The target is an RNA-binding S4 domain protein from Acidobacteriota.

Target sequence: MRLDLFLKKVLIIKRRTLSQELIKSGRVFVNGSIAKPGKDIKEGDIIIFPLRKKKLTIKVKQIPKGNVKKGDELNYYEVLKEENIDE

Starting antibody Fv, numbered sequentially along each chain: VH: QVQLQESGPGLVKPSETLSVTCTVSGGSISDIDYLWGWIRQPPGKGLEWIGSIWSVGSTQYNPSLKSRVTISVDTSKNQFSLKLSSVTAADTAVYYCARVIFRINPRRGYQLDPAIDHWGQGTLVTVSS VL: DIQMTQSPSTLSASVGDSVTITCRASQSISSYLAWYQQKPGKAPKLLIYKASTLESGVPSRFSGSGSGTEFTLTISSLQPDDFATYYCQQLYTQPFTFGQGTKLEIK

Predicted starting complex, target first:
């Protein structure tokens, strides 16, 4: 599944176009490499990105096959760390 | 301060498995902020990136070595290790472990700035009969 | 894989000179490039990351520039301690490949 779609599908980013902008701006790393919106995401991938003034590190648990119900997001990824970004 | 130290046999026979262990001190290998890498340098030659591991076990290998490389982590010993199978004289090198940090840059819209901020001192592994 | 090509392979200069080392990527790496200094028998030392950001404790006579595919390391007013081998590295995508190195020698 494309990275930009994954972040939208698992309800991390509200709109796919906002997900693409986040990724294109050099804010998202997958497995230690800078990501493109079309990066293929698999189980076990480590994703690092900023969200709401926090640095998030997540592990992909499973790829959604359909729509993700609000409240079920953490079936698809595990939050390994979140830390505040000091301004 | 964080220190990285390579250890292992300095001599390996052709066709056998090369093994090097990196011990981390002054910090925790379990800190998910860091990616742990292996690099080698044949005598008098340049640097080659071998591969990397996160403390949760996720790995990435250089495609040129992928069929022969295994990288593993032991968080209880604060260590990560390299194994390279079926070695030849071409695998003779100084082996370095490294820590990659993903620094966040508020002045660039919270972009991540990766760098190797710490290297081990290196250990020479010679492949010879 | 992204190939990194450094030039020159060897550079001779005198104390007080200014020198420039060039690194070219086989495809765009944006600004995800680091420069390292290595002395014989020692591990590399980080000088510059993200193409132009100086690592803490590195003298200001070191500077980096570039983006996309073309990058330079400039050392102004060379000191005796600056005679070493220099490597660029891309950190855009794994494998994080290095240039082949530039040996800076005293003239």
């Amino acid at each position: 599944m494309r990275l930009d779609l994954f972040l939208k599908k698992v309800l991390i980013i509200k709109r796919r176009t906002l997900s693409q902008e986040l990724i294109k701006s050099g804010r998202v790393f997958v497995n230690g490499s800078i990501a493109k919106p079309g990066k293929d995401i698999k189980e076990g991938d480590i994703i690092i990105f900023p969200l709401r003034k926090k640095k998030l590190t997540i592990k992909v648990k499973q790829i959604p096959k359909g729509n993700v119900k609000k409240g079920d997001e953490l079936n698809y990824y595990e939050v390994l760390k979140e830390e505040n970004i000091d301004e | 301060q964080v220190q990285l130290q390579e250890s292992g046999p300095g001599l390996v026979k052709p066709s056998e498995t090369l093994s090097v262990t990196c011990t981390v001190s002054g910090g925790s290998i379990s800190d998910i902020d860091y990616l742990w890498g292996w690099i080698r340098q044949p005598p008098g030659k340049g640097l080659e990136w071998i591969g990397s591991i996160w403390s949760v076990g996720s790995t990435q290998y250089n495609p040129s070595l992928k069929s022969r490389v295994t990288i593993s982590v032991d968080t209880s010993k604060n260590q990560f290790s390299l194994k390279l199978s079926s070695v030849t004289a071409a695998d003779t090198a100084v082996y370095y472990c490294a820590r990659v940090i993903f620094r966040i840059n508020p002045r660039r819209g919270y972009q991540l700035d990766p760098a190797i901020d710490h290297w081990g001192q290196g250990t020479l592994v010679t492949v010879s009969s | 894989d992204i190939q990194m090509t450094q030039s020159p392979s060897t550079l001779s200069a005198s104390v007080g000179d200014s020198v420039t080392i060039t690194c070219r990527a086989s495809q765009s790496i944006s600004s995800y490039l680091a420069w390292y200094q290595q002395k014989p028998g020692k591990a590399p030392k980080l000088l510059i990351y993200k193409a132009s950001t100086l690592e803490s404790g590195v003298p200001s006579r070191f500077s980096g520039s570039g983006s996309g595919t073309e990058f330079t390391l400039t050392i102004s007013s060379l000191q005796p301690d600056d005679f070493a081998t220099y490597y660029c590295q891309q950190l855009y995508t794994q494998p994080f490949t290095f240039g082949q190195g530039t040996k800076l020698e005293i003239k």

All structures and effects on binding described here come from computed models of the complex, not from measurements.

## Step 1: heavy I104 and D113

Together, heavy I104->V and D113->P, both in CDR-H3, are expected to reduce affinity. Originally, heavy I104 rests against target I85, while heavy D113 makes no lasting contact. The variant cannot be placed reliably on the target. Valine shortens a hydrophobic contact and proline restricts the backbone, so either could be responsible. The starting design remains the running best.

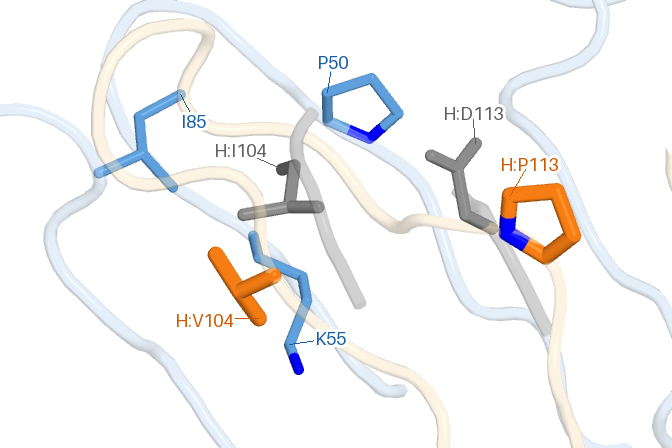
Heavy I104->V and D113->P near target P50, K55 and I85, with old side chains in gray, new ones in orange and target residues in blue. These views use one predicted model apiece and draw its polar contacts as dashes; the description keeps to bonds found in a majority of the models.

## Step 2: light L91

Predicted affinity is lower with light L91->Y in CDR-L3. The leucine only grazes target F29, and the tyrosine finds no steady partner. Nearby, light Y32 loses its packing with target F29, and light T93 its hydrogen bond to target S33. The larger ring probably disturbs its neighbours, and it is not kept.

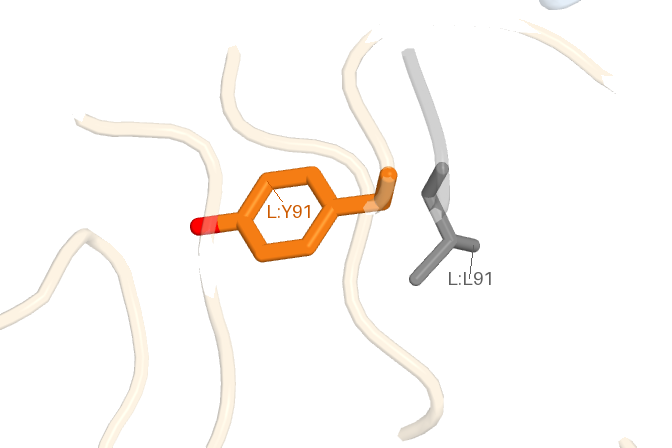
Light L91->Y, with no target residue close enough to be drawn.

## Step 3: heavy F102

Heavy F102->L in CDR-H3 is expected to reduce affinity sharply. The phenylalanine lies against target F29, G32 and I48, and its backbone hydrogen-bonds to target K55. With leucine, no dependable binding arrangement emerges. Hydrophobic character alone seems insufficient where a broad, flat ring can cover the surface, so phenylalanine stays.

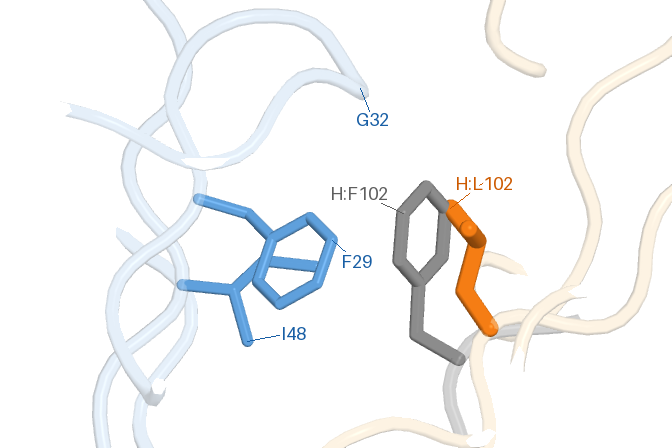
Heavy F102->L beside target F29, G32 and I48.

## Step 4: heavy D33 and L112

With heavy D33->E and L112->Q, predicted affinity is much lower. Heavy D33, in CDR-H1, forms salt bridges with target K55 and K81, while heavy L112, in CDR-H3, covers target F29 and I48. The variant's position on the target is uncertain. Glutamate keeps the charge but extends its reach, and glutamine brings a polar amide to a hydrophobic patch. Either could be costly, and both are dropped.

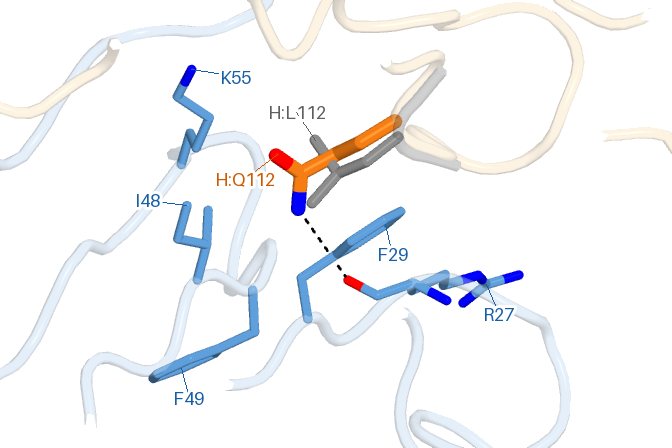
Heavy L112->Q near target R27, F29, I48, F49 and K55.

## Step 5: heavy D33

On its own, heavy D33->F is expected to reduce affinity greatly. The aspartate pairs with target K55 and K81, although it also lies near the like-charged target E83. Phenylalanine yields no trustworthy model of the complex. A bulky ring that cannot hydrogen-bond is probably a poor fit among these charged residues, and the running best is unchanged.

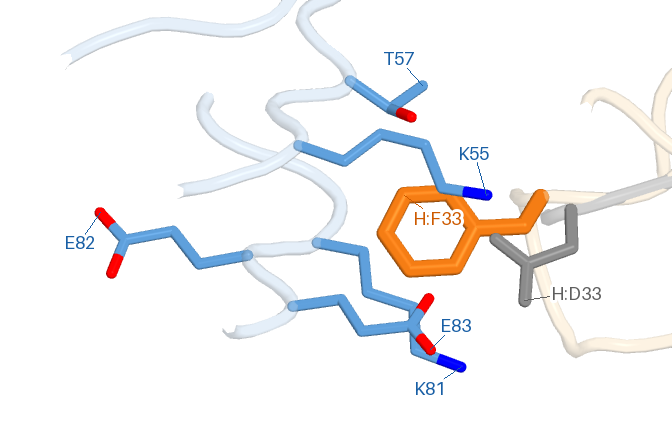
Heavy D33->F among target K55, T57, K81, E82 and E83.

## Step 6: heavy S58 and light Y32

Combining heavy S58->K with light Y32->F is expected to enhance affinity greatly. In CDR-H2, the serine only skims target N31, G44 and I46. Lysine lays its long side chain against target N31 and I46 and forms a salt bridge with target D45. In CDR-L1, phenylalanine keeps the ring contacts with target F29 and I34, giving up the hydrogen bond to the target G26 backbone. The lysine supplies the visible gains, but the pairing prevents assigning credit. Both substitutions enter the running best.

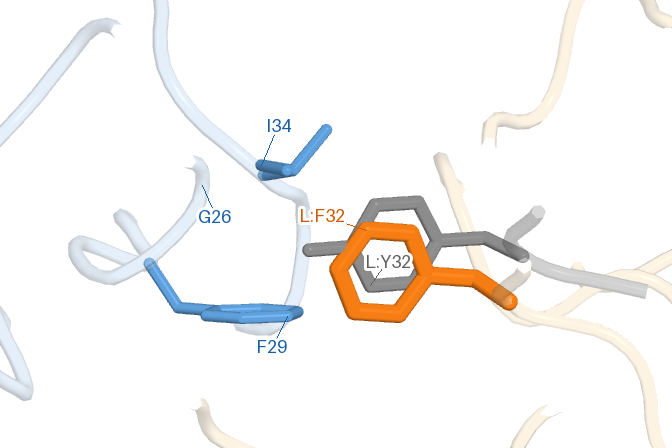
Light Y32->F beside target G26, F29 and I34.

## Step 7: heavy D31 and light F32

Heavy D31->Y with the reversion light F32->Y gives lower predicted affinity. Heavy D31, in CDR-H1, trades its salt bridge with target K81 for a glancing contact. Light Y32 meets target F29 and I34 without regaining its hydrogen bond, and light T93 loses its bond to target S33. Heavy D33 and W54 gain some packing, but the lost polar interactions plausibly matter more. Neither substitution is retained.

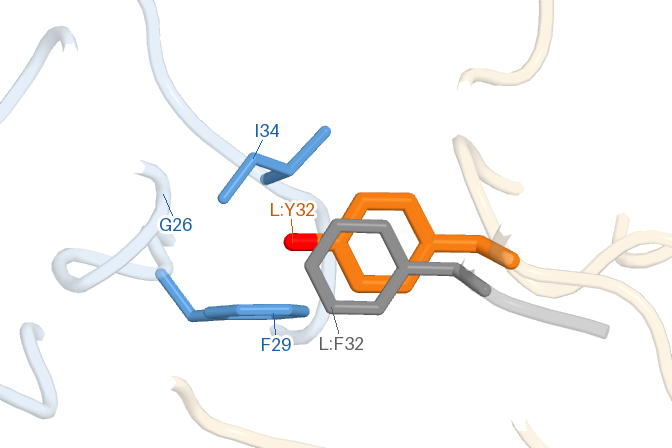
Light F32->Y next to target G26, F29 and I34.

## Step 8: heavy K58 and P106

The pair heavy K58->R and P106->K is expected to reduce affinity. Arginine preserves the lysine's packing and its salt bridge with target D45, and adds a hydrogen bond to target N31. In CDR-H3, heavy P106 touches target I85 and E87, whereas its replacement touches target I85 and D86. Heavy L112 gains contact with target K55, but heavy I104 leaves target P50. Removing proline may loosen the loop, though the contacts do not settle the cause. The step 6 design stands.

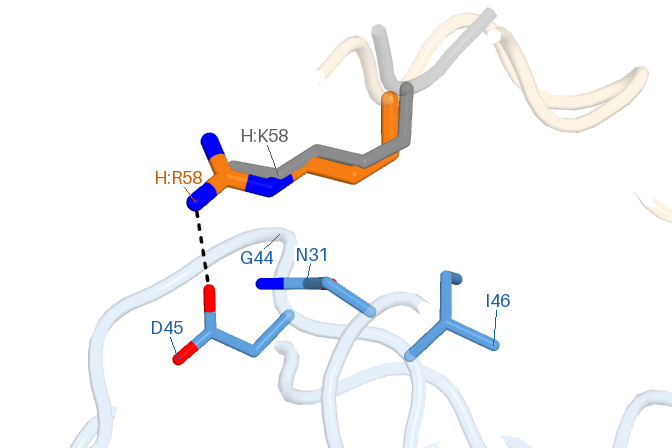
Heavy K58->R near target N31, G44, D45 and I46.

## Step 9: heavy D33

Heavy D33->N leaves predicted affinity about the same. The salt bridges with target K55 and K81 give way to hydrogen bonds with target K55 and E83, and packing against target K81 persists. Relief of the repulsion from target E83 may offset the lost attraction. A short polar side chain seems to matter more than its charge, and the running best keeps aspartate.

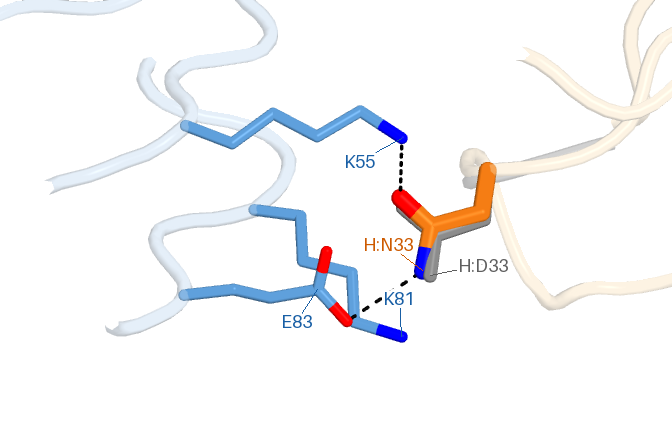
Heavy D33->N among target K55, K81 and E83.

## Step 10: heavy W54 and L112

Predicted affinity is far lower after heavy W54->L and L112->D. Heavy W54, in CDR-H2, covers target I46 and I48, and heavy L112 covers target F29 and I48. No reliable placement is found for the variant. One substitution shrinks the cover over this hydrophobic patch and the other pushes a charge into it, so both are plausible causes. Both are discarded.

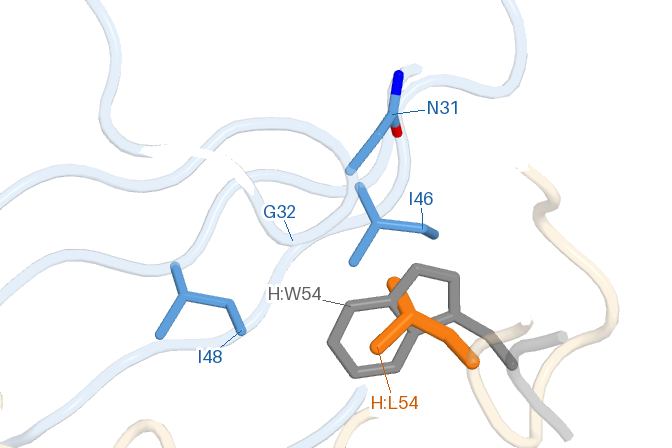
Heavy W54->L beside target N31, G32, I46 and I48.

## Step 11: heavy L112 and light F32

Little change in affinity is expected from heavy L112->F plus light F32->Y. Heavy F112 keeps the leucine's contacts with target F29 and I48 and extends to target R27, F49, P50 and K55. Light Y32 retains its ring packing and recovers the hydrogen bond to the target G26 backbone. These extra contacts bring no net predicted gain, although opposing effects could be cancelling. The running best stays as it is.

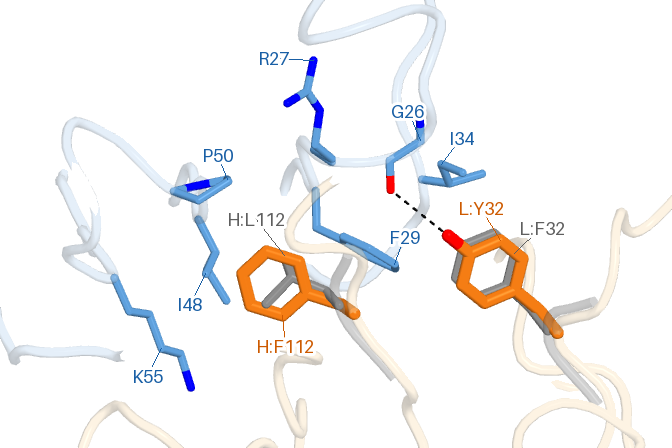
Heavy L112->F and light F32->Y with target G26, R27, F29, I34, I48, P50 and K55.

## Step 12: heavy Q60 and D113

Predicted affinity is higher with heavy Q60->T and D113->E. In CDR-H2, the glutamine rests against target N31, which the shorter threonine only brushes. Neither acidic residue at heavy position 113 engages the target steadily. The contacts do not explain the improvement, and it cannot be assigned to one substitution. Both are carried forward in the running best.

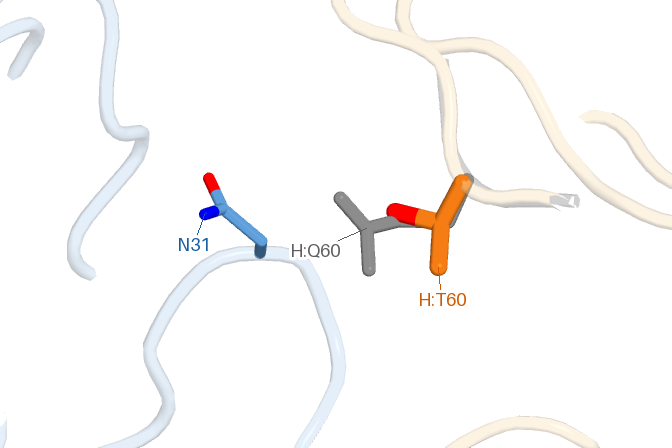
Heavy Q60->T next to target N31.

## Step 13: heavy D33

Applied to the updated running best, heavy D33->N makes essentially no difference to predicted affinity. As in step 9, hydrogen bonds with target K55 and E83 replace the salt bridges, while contact with target K81 remains. The repeat supports the view that a compact amide can stand in for the acid. Aspartate again stays.

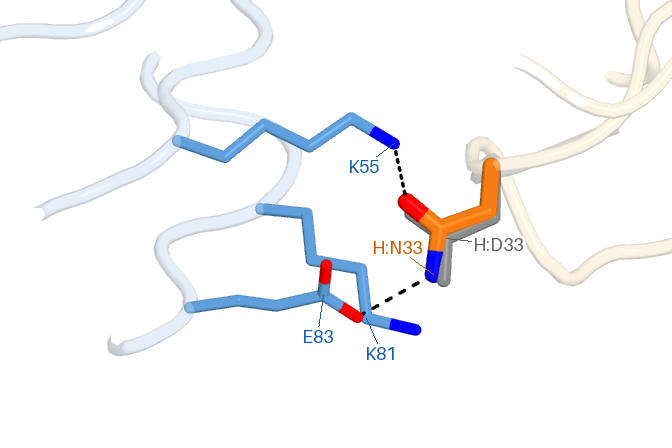
Heavy D33->N with target K55, K81 and E83.

## Step 14: heavy I32 and P114

Substituting heavy I32->T and P114->G is expected to reduce affinity substantially. In CDR-H1, the isoleucine lies against target T57, L80 and K81, while threonine keeps only target L80. In CDR-H3, glycine loses the proline's contact with target F29. That loop's other contacts also shift: heavy I104 and L112 gain partners, and heavy Y110 leaves target K53. Replacing rigid proline with flexible glycine may unsettle the loop, but its effect is not isolated. The pair is set aside.

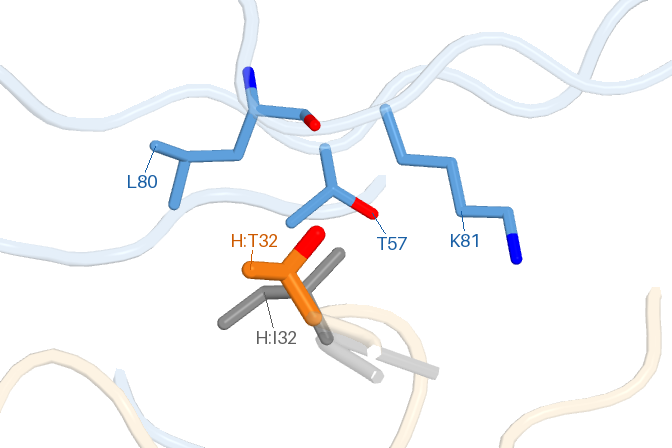
Heavy I32->T near target T57, L80 and K81.

## Step 15: heavy K58 and F102

Heavy K58->L together with F102->W is expected to leave affinity roughly unchanged. Leucine maintains the packing with target N31 and I46 but cannot form the salt bridge to target D45. Tryptophan preserves the contacts with target F29, G32 and I48 and the backbone bond to target K55, which heavy I104 now also touches. Either the salt bridge is dispensable or the larger ring compensates for it. The step 12 design remains the running best.

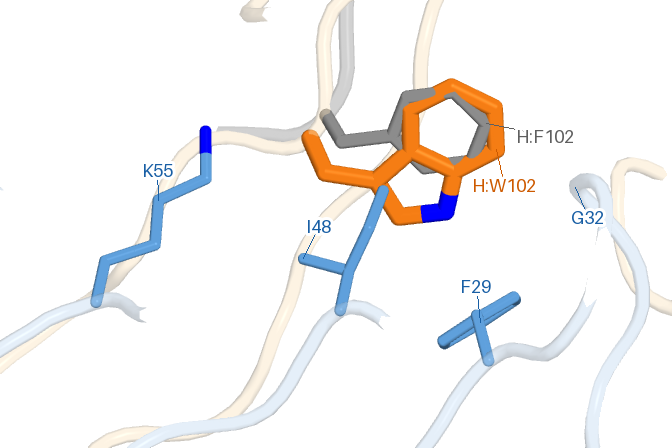
Heavy F102->W beside target F29, G32, I48 and K55.

## Step 16: heavy F102 and light Y92

Heavy F102->P and light Y92->T give a much lower predicted affinity. Proline still meets target F29 but abandons target G32 and I48. In CDR-L3, threonine loses the tyrosine's packing against target I34. Both positions keep their backbone hydrogen bonds. Despite gains elsewhere in CDR-H3, heavy L112 leaves target I48, light F32 leaves target F29, and light T93 loses its bond to target S33. Backbone bonds apparently cannot make up for the missing rings, and neither substitution is kept.

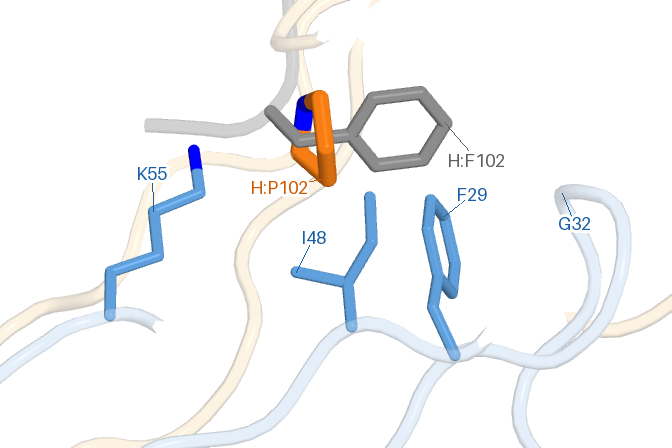
Heavy F102->P near target F29, G32, I48 and K55.

## Step 17: heavy L35 and light F96

Introducing heavy L35->F and light F96->W is expected to reduce affinity. The original residues, in CDR-H1 and CDR-L3, make only marginal contact with target G32. Heavy F35 presses against target N31 and G32, while light W96 contacts target G32 and hydrogen-bonds to its backbone. These gains do not explain the decline, though enlarging both residues around the same glycine may cause crowding. The running best is unchanged.

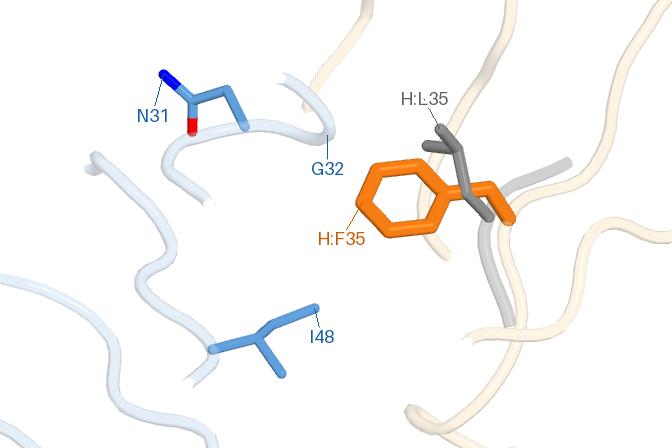
Heavy L35->F beside target N31, G32 and I48.

## Step 18: heavy I32

The single substitution heavy I32->G is expected to enhance affinity. The isoleucine's packing against target T57, L80 and K81 dwindles to faint contact. Neighbouring heavy D33 gains packing with target K55 but loses its salt bridge to target K81. The contacts offer no clear explanation, although glycine may let CDR-H1 settle more comfortably. Since this side chain is dispensable, heavy P114->G becomes the likelier cause of the decline in step 14. Glycine joins the running best.

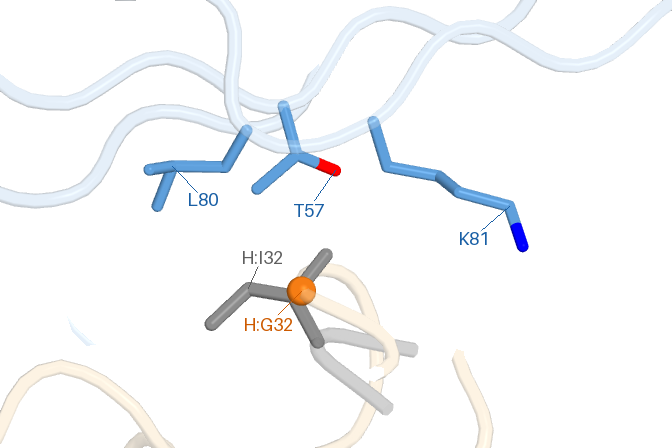
Heavy I32->G near target T57, L80 and K81.

## The design and its target

The best design overall comes from step 18 and carries heavy I32->G, S58->K, Q60->T and D113->E with light Y32->F. Its interface is modelled with confidence, and its predicted affinity is much higher than that of the starting design.

Final sequence: VH: QVQLQESGPGLVKPSETLSVTCTVSGGSISDGDYLWGWIRQPPGKGLEWIGSIWSVGKTTYNPSLKSRVTISVDTSKNQFSLKLSSVTAADTAVYYCARVIFRINPRRGYQLEPAIDHWGQGTLVTVSS VL: DIQMTQSPSTLSASVGDSVTITCRASQSISSFLAWYQQKPGKAPKLLIYKASTLESGVPSRFSGSGSGTEFTLTISSLQPDDFATYYCQQLYTQPFTFGQGTKLEIK

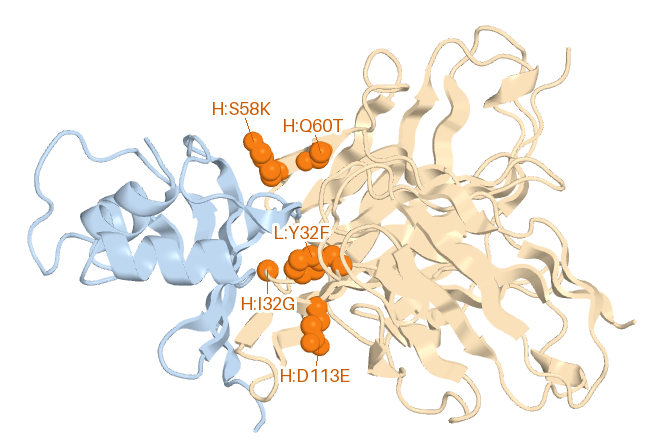
The whole final complex, with the target in pale blue, the binder in pale orange and side chains that differ from the start as orange spheres.

The predictions favor hydrophobic cover over target F29, I34, I46 and I48. The clearest need is an aromatic ring at heavy 102. Steps with paired substitutions also support tryptophan at heavy 54, leucine or phenylalanine at heavy 112, proline at heavy 114, and rings at light 32 and 92.

Around this patch, the models favor a side chain at heavy 58 long enough to reach target N31 and I46, with lysine also pairing with target D45. Near target K55, K81 and E83, they favor aspartate or asparagine at heavy 33, glycine at heavy 32 and, less certainly, aspartate at heavy 31. The final model also retains hydrogen bonds from light Y92, T93 and Q94 to target N31, S33 and I34.

The predictions argue against a bulky ring at heavy 33 or light 91 and against a nonaromatic residue at heavy 102. More tentatively, they disfavor polar residues at heavy 112, removing the CDR-H3 prolines, and enlarging heavy 35 and light 96 together. Overall, they favor a well-fitted hydrophobic core with suitable polar partners at its edge over simply adding contacts.